# Mutating an antibody against a Citreimonas salinaria DNA ligase

The target is DNA ligase (ATP) from Citreimonas salinaria: MAKSLALTYQPGKRAMLKYKVWKTADCVLGGIYHKKGTRSLDFLLLGLYDGEGLLHYVGRARIPTGGEAMGGILEQLAGEGGFTGRRPGSKDRWSGAERDYVPLRPLIVAEVSTELVSADFMRHGARVLRIRQDKNPDDCSIDQIR

Starting Fv, with heavy chain (HC) and light chain (LC) each numbered sequentially: VH: EVQLQQSGPVLVKPGASVKISCKASGYTFTRYQKHWVRQSNGKSLEWIGRINPKRVITSYKHNFKDKASLTVDKSSSTAYMELHSLTSEDSAVYYCARSGFDYWGQGTTLTVSS VL: QAVVTQESALTTSPGETVTLTCRSSTGIVSEFSYANWVQEKPDHLFTGLIAGETETFPGVPARFSGSLIGDKAALTITGAQTEDEAIYFCALFNIIGYVFGGGTKLTVL

In silico complex, binder last:
Amino acid sequence: MAKSLALTYQPGKRAMLKYKVWKTADCVLGGIYHKKGTRSLDFLLLGLYDGEGLLHYVGRARIPTGGEAMGGILEQLAGEGGFTGRRPGSKDRWSGAERDYVPLRPLIVAEVSTELVSADFMRHGARVLRIRQDKNPDDCSIDQIR
Amino acid sequence: EVQLQQSGPVLVKPGASVKISCKASGYTFTRYQKHWVRQSNGKSLEWIGRINPKRVITSYKHNFKDKASLTVDKSSSTAYMELHSLTSEDSAVYYCARSGFDYWGQGTTLTVSS
Amino acid sequence: QAVVTQESALTTSPGETVTLTCRSSTGIVSEFSYANWVQEKPDHLFTGLIAGETETFPGVPARFSGSLIGDKAALTITGAQTEDEAIYFCALFNIIGYVFGGGTKLTVL
Repeated sequence: MAKSLALTYQPGKRAMLKYKVWKTADCVLGGIYHKKGTRSLDFLLLGLYDGEGLLHYVGRARIPTGGEAMGGILEQLAGEGGFTGRRPGSKDRWSGAERDYVPLRPLIVAEVSTELVSADFMRHGARVLRIRQDKNPDDCSIDQIR
Repeated sequence: EVQLQQSGPVLVKPGASVKISCKASGYTFTRYQKHWVRQSNGKSLEWIGRINPKRVITSYKHNFKDKASLTVDKSSSTAYMELHSLTSEDSAVYYCARSGFDYWGQGTTLTVSS
Repeated sequence: QAVVTQESALTTSPGETVTLTCRSSTGIVSEFSYANWVQEKPDHLFTGLIAGETETFPGVPARFSGSLIGDKAALTITGAQTEDEAIYFCALFNIIGYVFGGGTKLTVL
């Protein structure tokens, strides 16, 4: 995807030379975190496939207000075939270390937005825009964020 | 030009198993999940389960977890649903539909009669 | 267990605008419910109209539109035609899969 430059450099202004570029990506739901000490949903864990078919953990998203009860429902999709590449809790990830997560069967696709991606990871998290049940999980390529 | 062609009607006795086919044409088979739905007595529709044909990953409505088994044959672009331990309550019209529910098969009538 | 509720029957006339609704017993229908609208014509002829609340499939007449209204999904037919006489089902995504409503029989007289 070609990046569009939206800013004109202005010498001497406090105006930022940086800008926010919102990216959207269709991601597989590969896991969930619960809120500490509860069964309430805290985060959806997002995955994208590489060219070799490995599902990599690429970010997390909060559920909209009122969606926390979905954690128990999502656990019914728990199973093998979650993340098969980079996984939550890697020491190379900023905040994902040490939490137990529930792996999900990779059947659900969500469209998300995020503002900063580096090293194939959504550094500031993501926001779920909608569910994409028309899209095959296997079409959710990591190239969307590269 | 998208078509989902299902196998013909089936009459079986209680306790039997049956396998219903859904042959797809007019699109790339592995790029869409296949859903299975039944309609009992011409009433509401009940979702049974789905299959991702590329990786052969399935999910089922809880009450169908032990009743239905979904498979695919990629070389023939055909999805299958096997129904086990049939009872008269399983008599219905069974449909396949591709993800998005834009195209449906013509339906397969299953009659379970003693 | 979720129940998806639709009007059982509606009657309209050619050229009129009619709106069908779809409500969930377990919550608000939102962009996370991935609401679908499906048309059943005589002899079990099922065709999809709308996916994801608002997205019309190719070949669906422009008079059909989907939306969220309040806590419900809605299917609006702007300028109904006699061939729109059919049963209309909504299906709501509930994470495990889908729950279908009981269908709305639309009569166009």

Every structure and outcome here is computed, and none has been confirmed by experiment.

## HC R to K at position 55; LC F to T at position 32 and Y to R at position 34

Q: How do these CDR-H2 and CDR-L1 mutations compare with the start?

A: The variant is predicted to bind more weakly, so the start remains the incumbent. HC R55 normally forms a salt bridge with target D138, while LC F32 and Y34 both pack against target I131. Losing the rings may cost hydrophobic contact, but the variant's pose is too uncertain to tell.

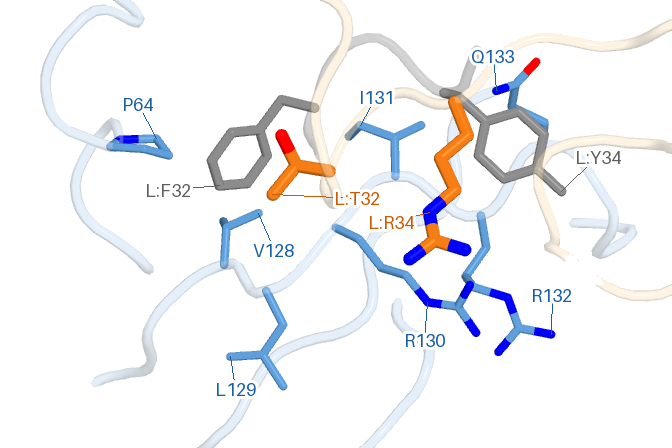
LC F to T at position 32 and Y to R at position 34 near target P64, V128 and I131, with old side chains gray, new ones orange and target residues blue. Here and below, any dashes link polar atoms that lie close in one sampled model; the text counts only contacts that most of the models share.

## HC I to R at position 57; LC G to D at position 52

Q: What follows from adding charges to CDR-H2 and CDR-L2?

A: Predicted binding is weaker, and the incumbent stays. HC I57 rests on target P106 and L107, while LC G52 grazes target R130. No reliable pose emerges, though arginine plausibly suits that nonpolar patch poorly.

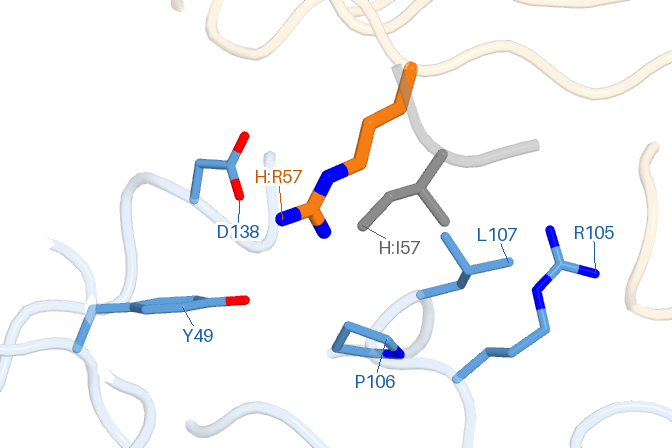
HC I to R at position 57, beside target P106 and L107.

## HC R to I at position 31 and S to R at position 99; LC F to R at position 93

Q: What happens when CDR-H1 loses an arginine and both CDR3 loops gain one?

A: This variant is predicted to bind far more weakly and is dropped. The mutations remove HC R31's salt bridge to target D139, enlarge HC S99 near target Q133, and put a charge where LC F93 meets target I108 and I131. Any could hurt, and the model cannot place the variant with confidence.

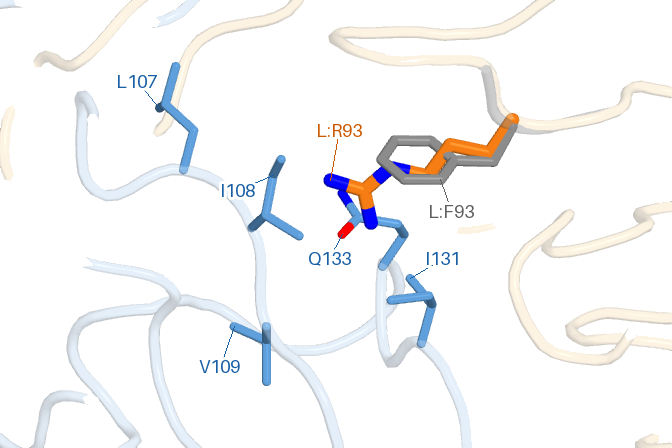
LC F to R at position 93, overlaid on the earlier pose, near target I108 and I131.

## HC I to L at position 57

Q: Does side-chain branching matter here in CDR-H2?

A: Predicted binding is essentially unchanged, so the start stands. Leucine covers target P106 and L107 as isoleucine does, suggesting that either aliphatic shape serves.

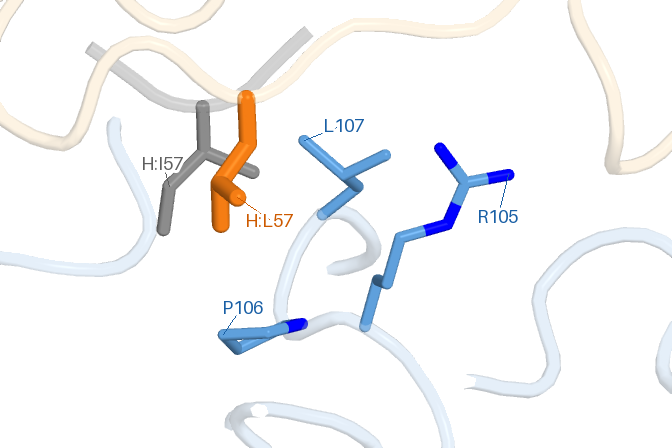
HC I to L at position 57, with target R105, P106 and L107.

## LC F to H at position 32 and F to L at position 93

Q: What comes of replacing phenylalanines in CDR-L1 and CDR-L3?

A: The pair is predicted to bind much more weakly and is discarded. LC F32 lies on target P64, V128 and I131, and LC F93 on target I108, I131 and Q133. Polar histidine and smaller leucine may cover these surfaces less well, although no dependable pose supports this.

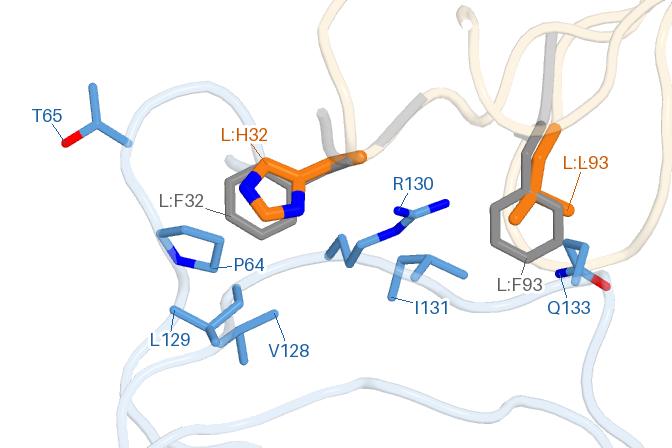
LC F to H at position 32 and F to L at position 93, near target P64, V128 and I131.

## LC E to D at position 31, F to Y at position 32 and I to G at position 95

Q: How do two conservative CDR-L1 mutations fare alongside a CDR-L3 glycine?

A: Together they are predicted to bind more tightly and become the incumbent. LC Y32 keeps target P64 and V128, reaches target I63 and makes a backbone hydrogen bond with target I131. LC D31 only brushes the target, and G95 gives up packing on target M70, I73 and L74. Better seating of CDR-L1 may outweigh that loss, but no mutation is isolated.

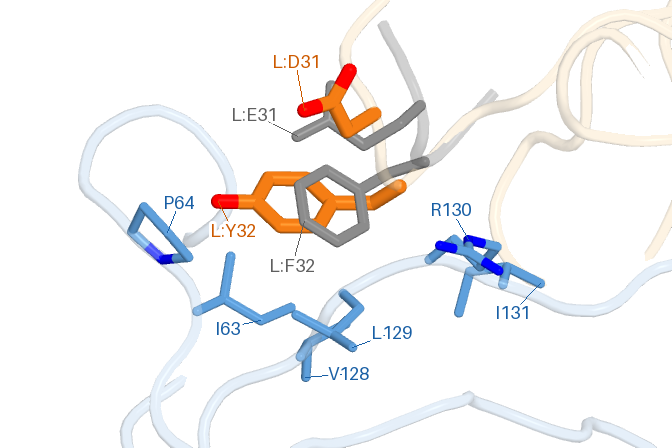
LC F to Y at position 32 and E to D at position 31, near target I63, P64, V128 and I131.

## HC N to L at position 52; LC F to Y at position 93

Q: What if CDR-H2 loses an amide while CDR-L3 gains a hydroxyl?

A: The variant is predicted to bind more tightly, and both mutations carry forward. In a shifted pose, HC L52 trades a hydrogen bond to target D138 for packing on target L107, P137 and D138. LC Y93 keeps target I108 and exchanges I131 for I73 and Q133. The added packing may compensate for HC R31's lost salt bridge to target D139.

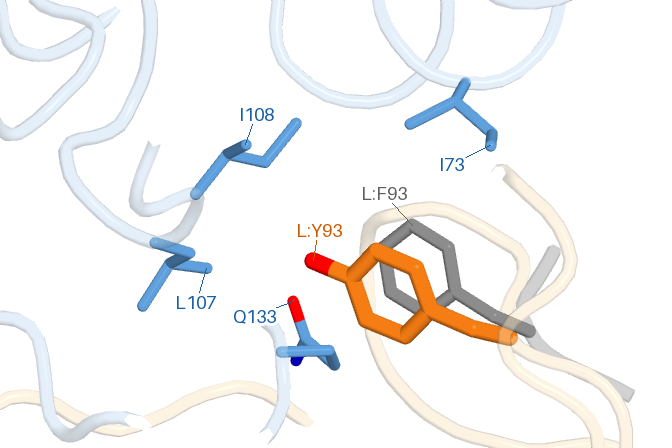
LC F to Y at position 93, with the old binder overlaid on the new pose, near target I73, I108 and Q133.

## HC G to P at position 100; LC S to T at position 30 and I to P at position 96

Q: What do prolines in both CDR3 loops do alongside a CDR-L1 threonine?

A: Predicted binding holds level, and the incumbent stays. HC P100 reaches target D134, where glycine makes no lasting contact. LC P96 still meets target Q76, and T30 still skims target A69. The new contact brings no net gain in this combination.

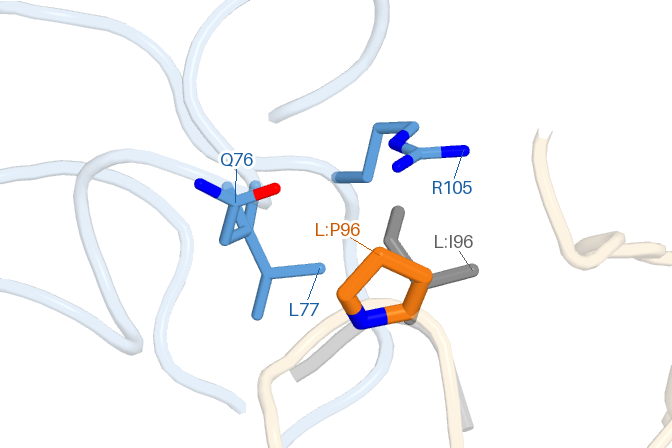
LC I to P at position 96, near target Q76 and L77.

## HC Q to I at position 33; LC I to P at position 96

Q: How does that CDR-L3 proline fare with a CDR-H1 isoleucine?

A: The variant is predicted to bind far more weakly and is set aside. HC I33 presses on target N136 and P137, which glutamine only grazes, while LC P96 keeps target Q76. Since the proline also appears in the preceding neutral variant, suspicion falls on isoleucine, perhaps too branched and nonpolar beside the target's asparagine.

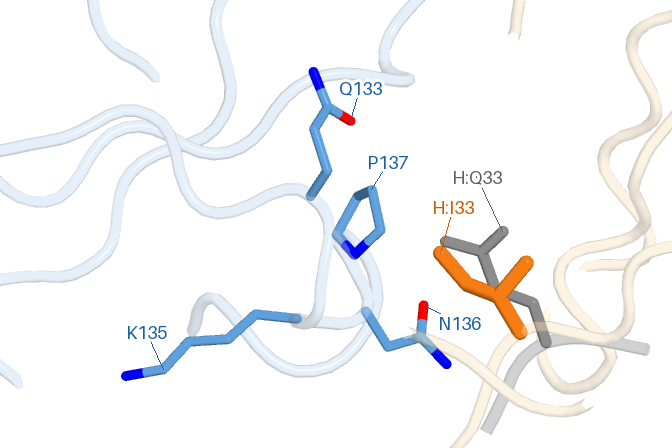
HC Q to I at position 33, beside target N136 and P137.

## HC R to K at position 31 and I to L at position 57

Q: What do conservative mutations in CDR-H1 and CDR-H2 achieve together?

A: Weaker binding is predicted, so neither is kept. HC L57 packs more closely on target P106 and L107, and K31, like arginine, lightly touches target N136 and D139. Elsewhere, HC R50 loses target L107 and LC Y93 loses target I73. Leucine alone is neutral in the starting design, which tentatively implicates lysine.

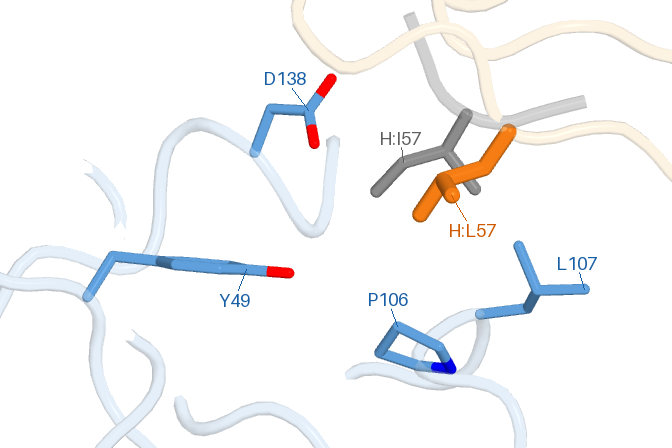
HC I to L at position 57, near target Y49, P106, L107 and D138.

## HC Q to I at position 33 and S to N at position 99; LC A to V at position 35

Q: How does the CDR-H1 isoleucine behave with CDR-H3 and CDR-L1 partners?

A: This combination is predicted to bind much more weakly, leaving the incumbent in place. HC I33 packs on target N136, HC N99 gains a hydrogen bond to target Q133's backbone, and LC V35 makes no stable target contact. A second large decline strengthens the case against HC I33 without isolating it.

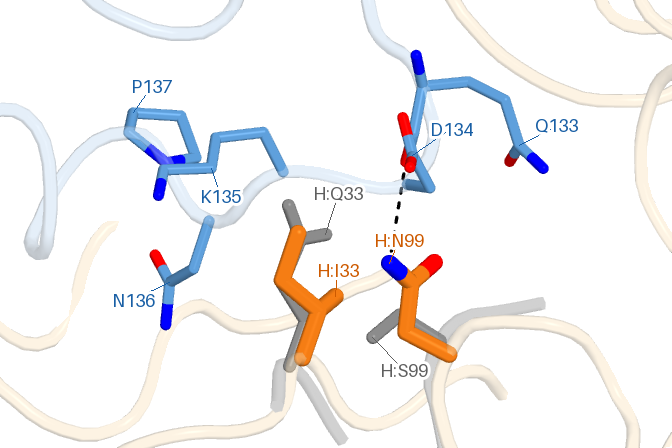
HC Q to I at position 33 and S to N at position 99, near target Q133, N136 and P137.

## HC I to L at position 57 and S to N at position 99; LC Y to P at position 34

Q: What results when two earlier HC mutations join a CDR-L1 proline?

A: The variant is predicted to bind more tightly and takes over as incumbent. HC L57 settles on target P106 and L107, and N99 bonds to target Q133's backbone. LC P34 keeps target Q133 but surrenders tyrosine's hydrogen bonds to target D134. The pose shifts, and LC D31 gains packing on target R130 and a backbone hydrogen bond with target I131. Proline may help seat the loop against this strand, though the credit cannot be divided.

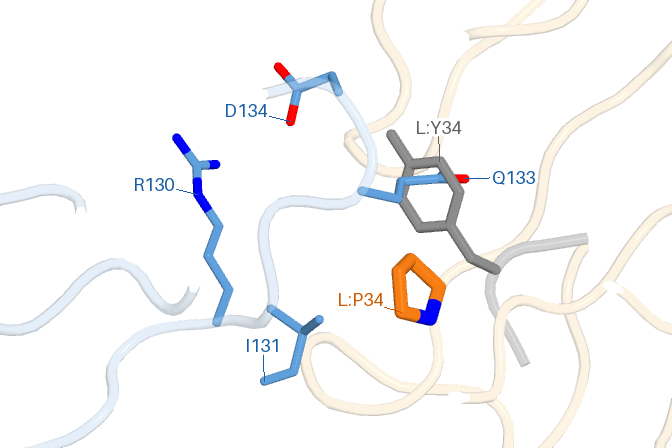
LC Y to P at position 34, near target R130, I131, Q133 and D134.

## LC N to L at position 94

Q: What does a nonpolar side chain do at this CDR-L3 position?

A: Predicted binding is about the same, so asparagine stays. Both residues pack on target I73, and LC I96 loses its own contact with that residue, so leucine may merely redistribute the packing.

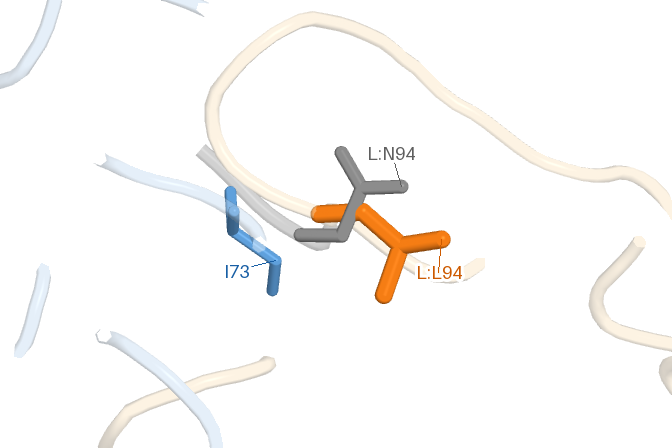
LC N to L at position 94, beside target I73.

## HC G to P at position 100

Q: What does the CDR-H3 proline do on its own?

A: It is predicted to bind more tightly and joins the incumbent. Proline packs on target D134, which glycine does not steadily contact, and may stiffen the loop, although LC Y98 loses a hydrogen bond to target Q133. The earlier neutral result with this proline suggests that its value depends on the surrounding residues.

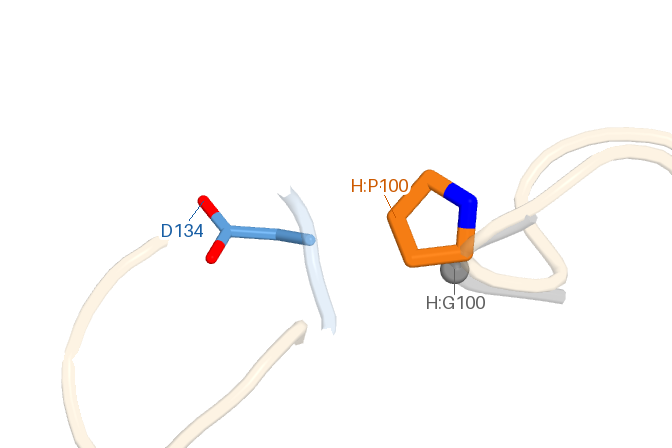
HC G to P at position 100, beside target D134.

## HC Y to H at position 32 and P to T at position 53; LC I to P at position 96

Q: How do these CDR-H1, CDR-H2 and CDR-L3 mutations combine?

A: Predicted binding shows no clear change, and none is adopted. HC H32 grazes target N136 as tyrosine does, and position 53 still has no steady target contact. LC P96 keeps target I73 and L77 but loses Q76, apparently preserving enough of the packing.

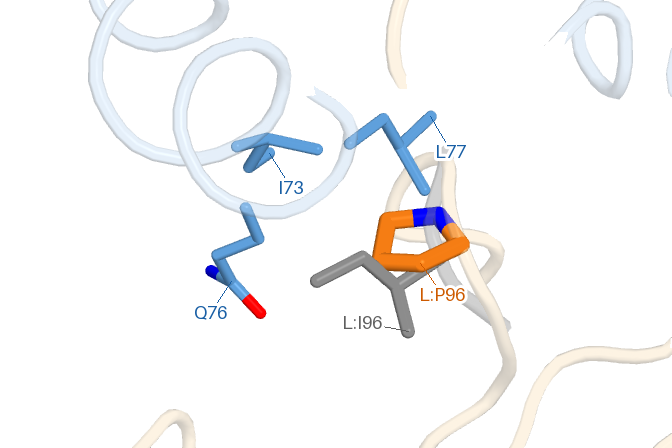
LC I to P at position 96, with target I73, Q76 and L77.

## The resulting design

The best design carries HC L52, L57, N99 and P100 with LC D31, Y32, P34, Y93 and G95. It has a confidently modelled interface and is predicted to bind far more tightly than the start.

Its sequence: VH: EVQLQQSGPVLVKPGASVKISCKASGYTFTRYQKHWVRQSNGKSLEWIGRILPKRVLTSYKHNFKDKASLTVDKSSSTAYMELHSLTSEDSAVYYCARNPFDYWGQGTTLTVSS VL: QAVVTQESALTTSPGETVTLTCRSSTGIVSDYSPANWVQEKPDHLFTGLIAGETETFPGVPARFSGSLIGDKAALTITGAQTEDEAIYFCALYNGIGYVFGGGTKLTVL

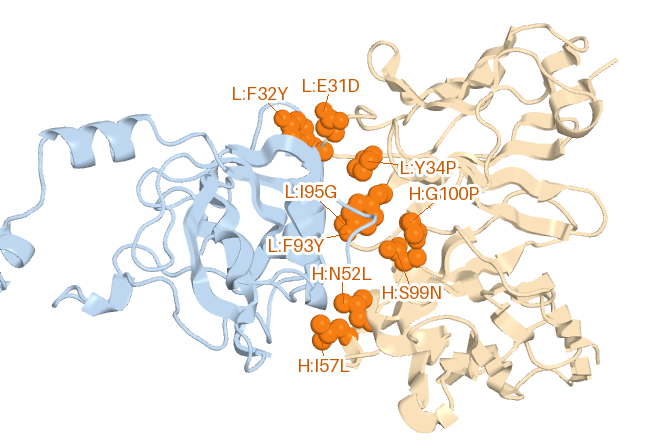
The whole final complex, with the target pale blue, the binder pale orange and side chains that differ from the start as orange spheres.

## What this target wants

On the HC, the predictions favor arginines at positions 31 and 55, facing target D139 and D138, and aliphatic residues at positions 52 and 57, covering target P106, L107 and P137. In CDR-H3, they favor asparagine at position 99 for target Q133's backbone and proline at position 100 against target D134.

On the LC, they favor tyrosines at position 32, over target P64 and V128, and position 93, over target I131 and Q133. D31 and P34 accompany a close fit along target R130 to Q133, while isoleucine or proline at position 96 covers target I73 and L77.

The predictions disfavor variants that replace the HC arginines, put isoleucine at HC position 33, add charge at HC position 57, or depart from phenylalanine or tyrosine at LC positions 32 and 93. These warnings all rest on combined mutations, and only HC P100 shows a predicted gain on its own.